# Fitting a nanobody to a BolA family protein

The surface this nanobody covers, on a BolA family transcriptional regulator from Hahellaceae, is a patch of beta strands bordered by loops. The strands offer isoleucine and leucine side chains, while the rim holds prolines and several acidic residues.

Target sequence: MNLNQLKARQDELQHINIITNEGDIYLVEAAFADHTELLVNDNGSPRTYAGVYHVKESLESLRIPAYKLVFDSPYEEI

Starting nanobody: QVQLQESGGGLVQAGGSLRLSCAASGNIRGLFYLGWYRQAPGKEREFVAAILRSGSETYADSVKGRFTISRDNAKNTVYLQMNSLKPEDTAVYYCASGFGRYWGQGTQVTVSS

Predicted structure:
Amino acid sequence: MNLNQLKARQDELQHINIITNEGDIYLVEAAFADHTELLVNDNGSPRTYAGVYHVKESLESLRIPAYKLVFDSPYEEI
Amino acid sequence: QVQLQESGGGLVQAGGSLRLSCAASGNIRGLFYLGWYRQAPGKEREFVAAILRSGSETYADSVKGRFTISRDNAKNTVYLQMNSLKPEDTAVYYCASGFGRYWGQGTQVTVSS
């Protein structure tokens, strides 16, 4: 989903996942009741950010219930 | 560092189908994101599709409804099912991980009219 679609559906949003692997590139997932959707540019490519601050700045006009920071690790749930 | 090996490219007539595979090995950190990109001669590399470990998928508008990405986490492998192929799909297709940081060598897809 792009930013306009997220804005239109923000009342269904449960939280935002901010996802990184090595702390230099961040992706954003919008979490809904039964699925997640990746935040994308208008052409469908993944929207990337340089840091958590940039993600929050990009979404500051929206009512975000919560942010979760997710690291790409096979043992994250331990 | 993760190593990525693409396969499944080839020559196909317009309207045909191909299935690309990309096997990941070595240091498998960064497999949360698996994506496909392509580059035609004289053009910039463009995004095709990506799938996250969460199951979230995204497609470039030019391939929506024709291409399907999937992953097999047990095999550390991502697939691209390409249906209804068009001559404009002709390119070298690259598998990518690490949010676009790591790339395979590419596999040639040629679609003849």
């Amino acid at each position: 989903m792009n930013l306009n679609q997220l804005k239109a559906r923000q009342d269904e949003l449960q939280h935002i996942n901010i996802i990184t692997n090595e702390g230099d590139i961040y992706l954003v997932e919008a979490a809904f009741a039964d699925h997640t959707e990746l935040l994308v540019n208008d052409n469908g490519s993944p929207r990337t950010y340089a840091g958590v601050y940039h993600v929050k700045e990009s979404l500051e006009s929206l009512r975000i219930p919560a942010y979760k920071l997710v690291f790409d690790s096979p043992y994250e749930e331990i | 560092q993760v190593q990525l090996q693409e396969s499944g490219g080839g020559l196909v007539q317009a309207g045909g189908s191909l299935r690309l595979s990309c096997a990941a090995s070595g240091n498998i950190r960064g497999l949360f994101y698996l994506g496909w990109y392509r580059q035609a001669p004289g053009k910039e590399r463009e995004f095709v599709a990506a799938i996250l470990r969460s199951g979230s998928e995204t497609y470039a508008d030019s391939v929506k409804g024709r291409f399907t990405i999937s992953r097999d986490n047990a095999k550390n492998t991502v697939y691209l099912q390409m249906n209804s192929l068009k001559p404009e799909d002709t390119a070298v297709y690259y598998c990518a991980s690490g949010f676009g940081r790591y790339w395979g060598q590419g596999t040639q897809v040629t679609v003849s009219s």

Structures and binding effects alike are a model's predictions, plausible but never measured. Each mutant is made from and compared with the reference, the best design so far. Numbering runs sequentially along each chain, with no antibody scheme, and residues belong to the nanobody unless marked as the target's. CDR1, CDR2 and CDR3 are its binding loops.

## CDR1 around the target's Asp72

With p.Phe32Leu in CDR1, computed binding goes down. Phe32 rests against target Ile19 and Asp72, and its backbone hydrogen bonds to that aspartate. Leucine still touches Asp72 but lacks the bond, and it trades Ile19 for target Asn21 and Leu27. A flat ring may fill this space better than a smaller, branched side chain.

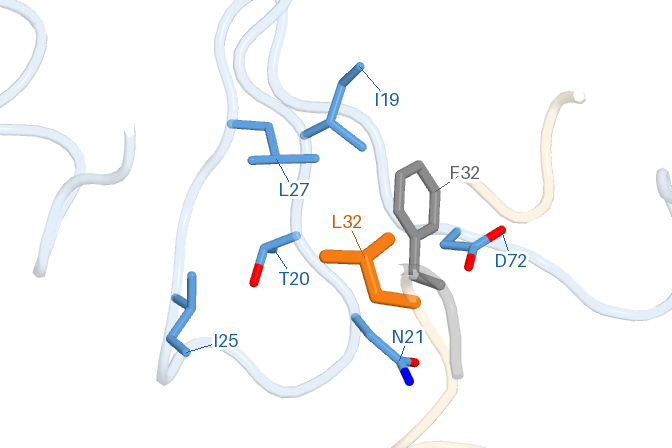
The p.Phe32Leu site, with the old side chain in gray, the new one in orange, and target residues including Ile19, Asn21, Leu27 and Asp72 in blue. In every panel, a dashed line is a polar contact in that particular model; the text goes by what most predictions agree on, which may be fewer bonds.

Pairing p.Leu31His/p.Leu52Phe, in CDR1 and CDR2, sends computed binding down. His31 touches target Pro74 but loses Leu31's backbone hydrogen bond to target Asp72. Phe52 keeps target Leu38 and leaves target Glu29, while nearby Ser56 loses hydrogen bonds to target Glu29 and Thr36. The bulkier ring may disturb CDR2, though either substitution could be responsible.

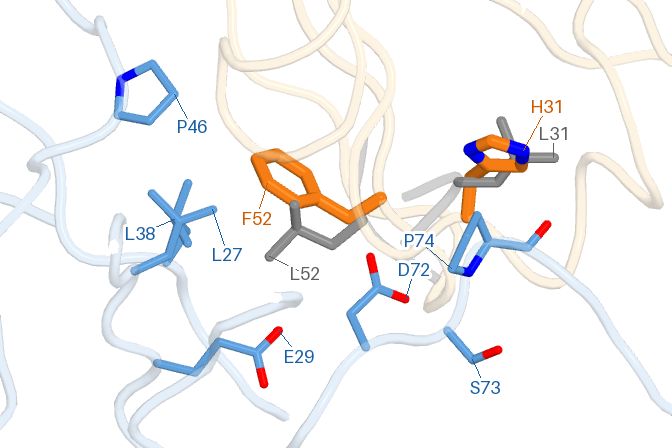
The p.Leu31His/p.Leu52Phe pair with target Glu29, Leu38, Asp72 and Pro74.

## CDR2 across the strands

For p.Ser56Leu/p.Thr58Asn, both in CDR2, computed binding goes down sharply. In the reference, Ser56 hydrogen bonds to target Glu29 and Thr36. Thr58 lies against target Leu38, Val40 and Pro46 and bonds to the backbone of target Gly44. Leucine has no hydroxyl to replace serine's, which may matter, but the mutant cannot be placed reliably enough to read its contacts.

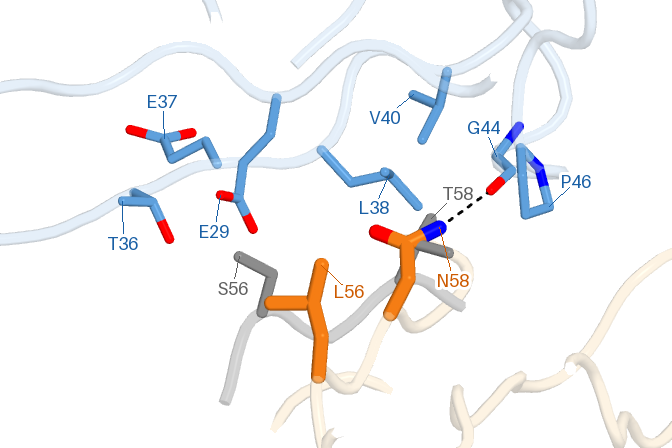
The p.Ser56Leu/p.Thr58Asn pair with target Glu29, Thr36, Leu38 and Gly44.

The substitution p.Thr58Ser leaves computed binding about level. Without threonine's methyl group, the residue only grazes target Leu38, Val40, Gly44 and Pro46, and Leu31 loses its backbone bond to target Asp72. Close packing at position 58 therefore seems dispensable. The starting design remains the reference.

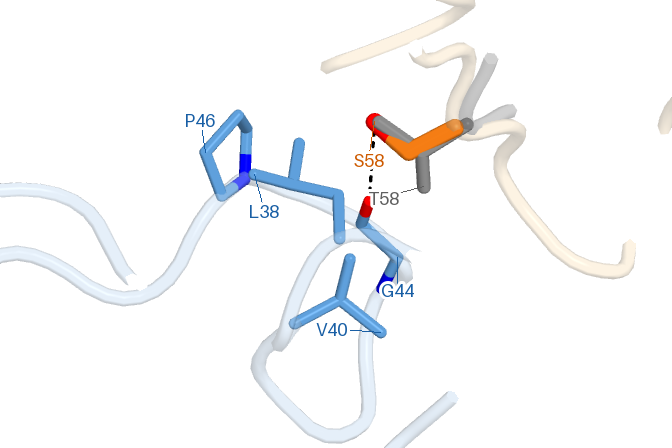
A view of p.Thr58Ser beside target Leu38, Val40, Gly44 and Pro46.

With p.Ser54Arg/p.Tyr59Glu in CDR2, computed binding goes up sharply. Ser54 offered a hydrogen bond to target Glu29. Arginine makes a salt bridge there, lies against target Ile19 and Asp72, and bonds to Asp72 through its backbone. Its long, positively tipped side chain seems suited to a hydrophobic spot flanked by acids. Position 59 only skims the target before and after, so Arg54 is the likelier contributor, although neither substitution is tested alone.

The nanobody also shifts. Ile28, Arg29 and Phe32 gain contacts with target Pro74, Asn21 and Thr20, respectively, while the backbones of Leu31 and Phe32 release target Asp72. This mutant becomes the reference, carrying both substitutions forward.

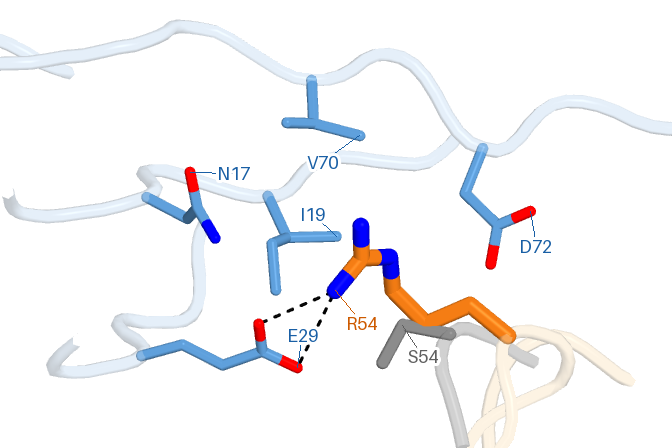
The p.Ser54Arg site with target Ile19, Glu29 and Asp72.

## CDR1, CDR3 and the target's loops

Computed binding for p.Tyr33Leu in CDR1 goes down. Both side chains touch target Pro46, so the local contact does not explain the drop. Elsewhere, Arg29 loses its backbone bond to target Asn21 and its packing against target Glu22, and Phe32 leaves target Thr20. Tyrosine may help hold the loop in position.

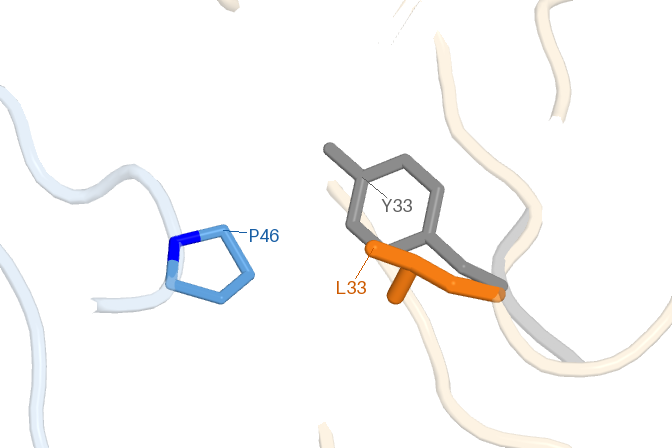
A view of p.Tyr33Leu beside target Pro46.

In CDR3, p.Gly98Gln takes computed binding down. Neither residue contacts the target consistently, so any explanation is indirect. Ile28 slips off target Pro74 and Arg54 loses its backbone bond to target Asp72. Perhaps glycine allows a loop shape that helps seat the rest of the nanobody.

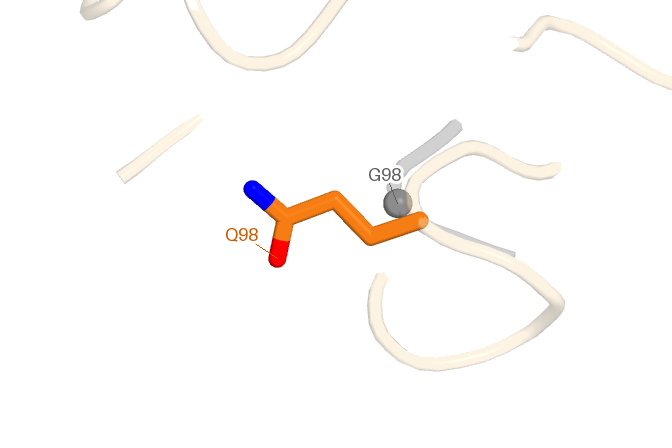
The p.Gly98Gln site, with no target residue near enough to be drawn.

Back in CDR1, p.Phe32Tyr makes computed binding go down. In this reference, Phe32 nestles among target Ile19, Thr20, Asn21, Leu27 and Asp72. Tyrosine retains only Asp72, and backbone bonds from Arg29 and Arg54 disappear. The site probably has little room for an added hydroxyl, which is also costly to bury without a partner.

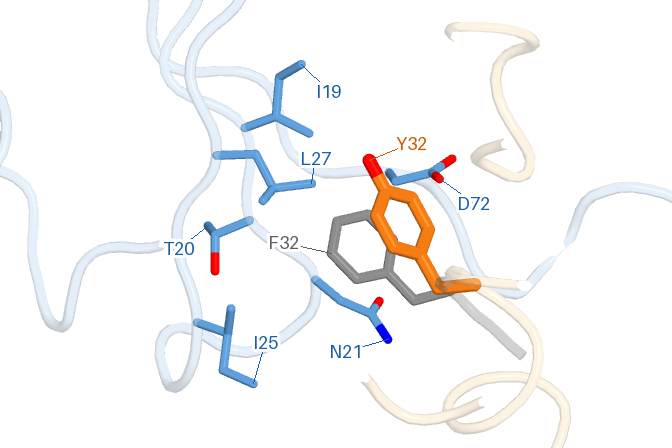
The p.Phe32Tyr site with target Ile19, Thr20, Asn21, Leu27 and Asp72.

When CDR1 carries p.Arg29Pro/p.Phe32Ser, computed binding goes down steeply. Arg29 had a salt bridge to target Glu22 and a backbone bond to target Asn21. Proline, lacking both a charge and a backbone NH, merely brushes them. Ser32 keeps only target Asn21 from the ring's broad footprint. Both losses plausibly hurt, but their shares cannot be separated.

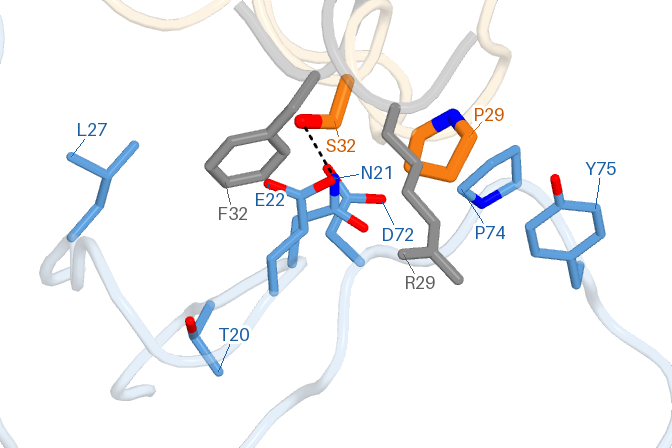
The p.Arg29Pro/p.Phe32Ser pair with target Asn21, Glu22, Leu27 and Asp72.

The pair p.Arg29Ser/p.Gly98Gln brings computed binding down. Ser29 preserves the backbone bond to target Asn21 but gives up the salt bridge to target Glu22. Gln98 now touches target Ile25, while Phe99 loses target Leu27. Since p.Gly98Gln is unfavorable alone, this says little about the salt bridge's worth.

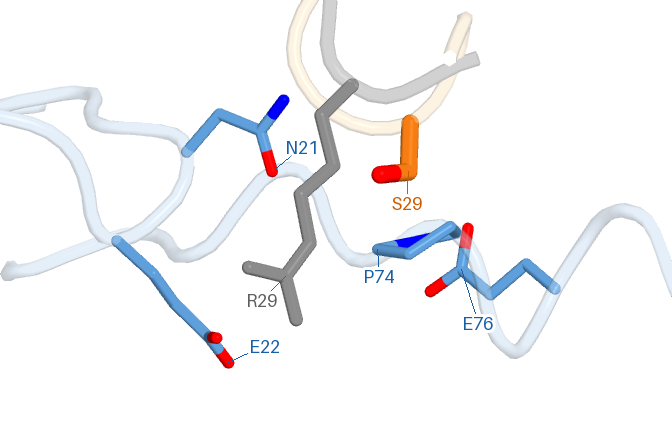
The p.Arg29Ser site with target Asn21, Glu22 and Pro74.

## The target's tail and central patch

With p.Ile28Pro in CDR1, computed binding goes up. Proline lies against target Pro74 and Tyr75, just as isoleucine did, and Arg53 gains contact with target Ser73. Because position 28 keeps the same partners, the benefit may come from proline's ring restraining the backbone in a suitable shape. Pro28 joins Arg54 and Glu59 in the new reference.

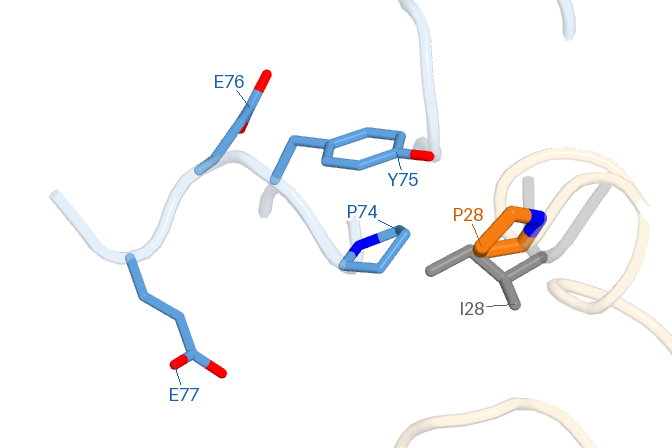
A view of p.Ile28Pro beside target Pro74 and Tyr75.

Tried on this reference, p.Phe32Leu drives computed binding far down. Leucine holds target Asn21 and Asp72 but loses target Ile19, Thr20 and Leu27. Hydrogen bonds from Arg53 to target Asn21 and from Arg54's backbone to target Asp72 also vanish. The phenyl ring appears to span the hydrophobic patch and support neighboring polar contacts.

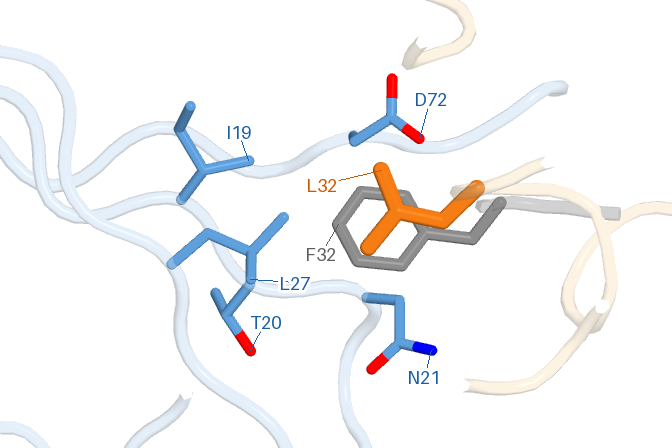
The p.Phe32Leu site with target Ile19, Thr20, Asn21, Leu27 and Asp72.

After p.Phe99Asn in CDR3, computed binding goes down. Phe99 covers target Ile25, Leu27 and Thr48, whereas asparagine scarcely reaches Ile25. A short polar amide is probably a poor replacement for a ring on this largely nonpolar surface.

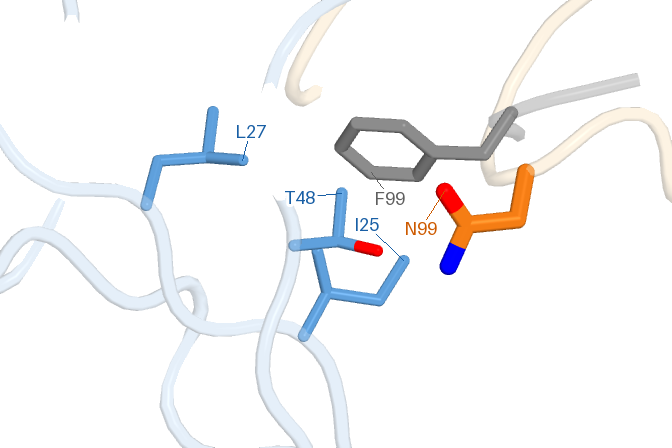
A view of p.Phe99Asn with target Ile25, Leu27 and Thr48.

In CDR2, p.Leu52Val/p.Ser56Ala sends computed binding down a long way. Leu52 spans target Ile19 and Leu27, but the shorter valine reaches only Leu27. Ala56 still touches target Leu38 but cannot make serine's hydrogen bond to target Glu29. Lost reach, the missing hydroxyl or both could account for the result.

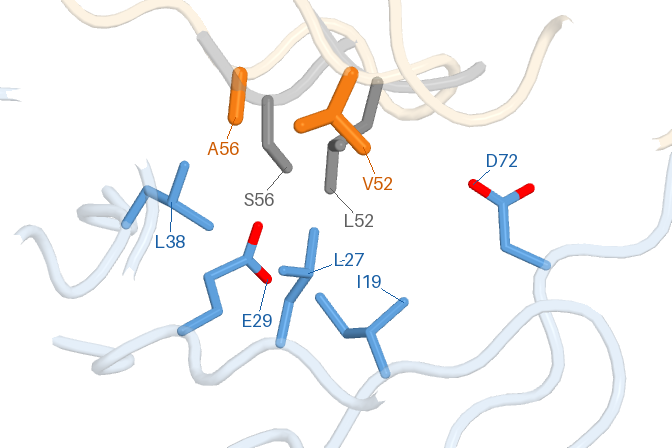
The p.Leu52Val/p.Ser56Ala pair with target Ile19, Leu27, Glu29 and Leu38.

For p.Pro28Leu/p.Phe99Asn, spanning CDR1 and CDR3, computed binding goes down. Leu28 retains target Pro74 and Tyr75 and adds a backbone bond to the tyrosine. Asn99 only grazes target Asp24 and Ile25, giving up the ring's packing. The added bond apparently does not offset p.Phe99Asn, which is already unfavorable alone.

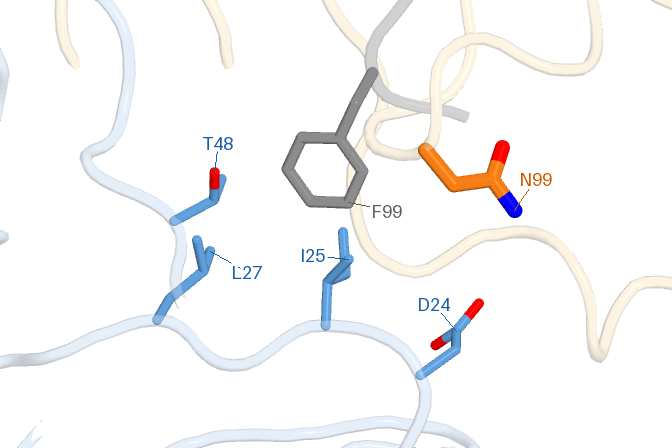
The p.Phe99Asn site with target Asp24, Ile25, Leu27 and Thr48.

Combining p.Pro28Leu/p.Tyr33Leu in CDR1 moves computed binding down. Here Leu28 keeps target Pro74 but loses target Tyr75, while Leu33 touches target Pro46 as tyrosine did. Because p.Tyr33Leu was unfavorable on an earlier reference, the drop cannot be assigned to losing proline.

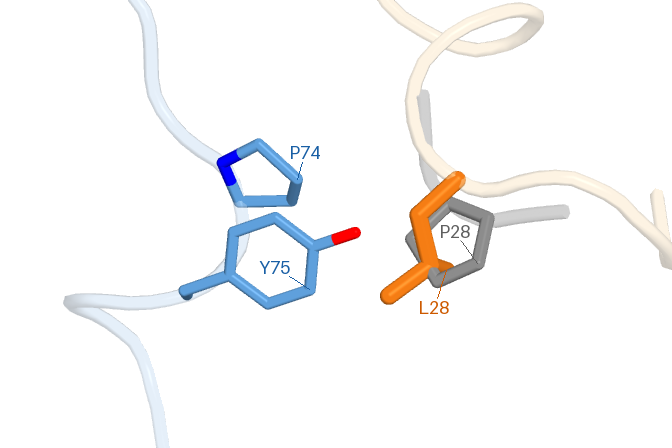
A view of p.Pro28Leu beside target Pro74 and Tyr75.

## The whole interface

The best design overall carries p.Ile28Pro/p.Ser54Arg/p.Tyr59Glu. Its computed binding is far above that of the starting nanobody, and its interface is predicted with confidence.

Final nanobody: QVQLQESGGGLVQAGGSLRLSCAASGNPRGLFYLGWYRQAPGKEREFVAAILRRGSETEADSVKGRFTISRDNAKNTVYLQMNSLKPEDTAVYYCASGFGRYWGQGTQVTVSS

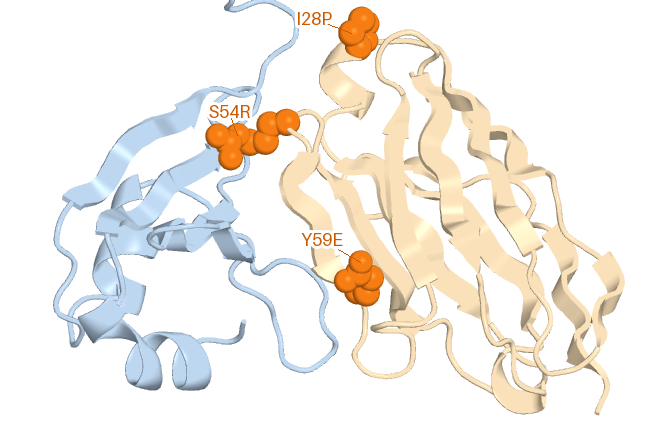
The final complex, with the target in pale blue, the nanobody in pale orange, and the side chains of p.Ile28Pro/p.Ser54Arg/p.Tyr59Glu as orange spheres.

The predictions favor a well-covered hydrophobic center. Phe32 and Leu52 lie over target Ile19 and Leu27, and Phe99 extends the cover to target Ile25. The evidence is clearest at position 32, where phenylalanine outperforms both leucine and tyrosine. Tyr33 is preferred to leucine at target Pro46, which the untested framework residue Phe47 also contacts.

Around that center, the favored design meets the target's acids with positive charges and hydrogen bond donors. Arg54 and the small hydroxyl side chain of Ser56 engage target Glu29, Arg29 pairs with target Glu22, and Arg53 bonds to target Asn21 and the backbone of target Asp72. These roles rest on contacts and paired substitutions, so they are less certain. Beside target Pro74 and Tyr75, a rigid proline at position 28 is favored over isoleucine, while position 58 accepts threonine or serine.

The predictions argue against shrinking the aromatic residues at 32, 33 and 99, adding a hydroxyl to Phe32, or replacing Gly98 with glutamine. More tentatively, they discourage resizing Leu52 or removing the hydroxyl of Ser56.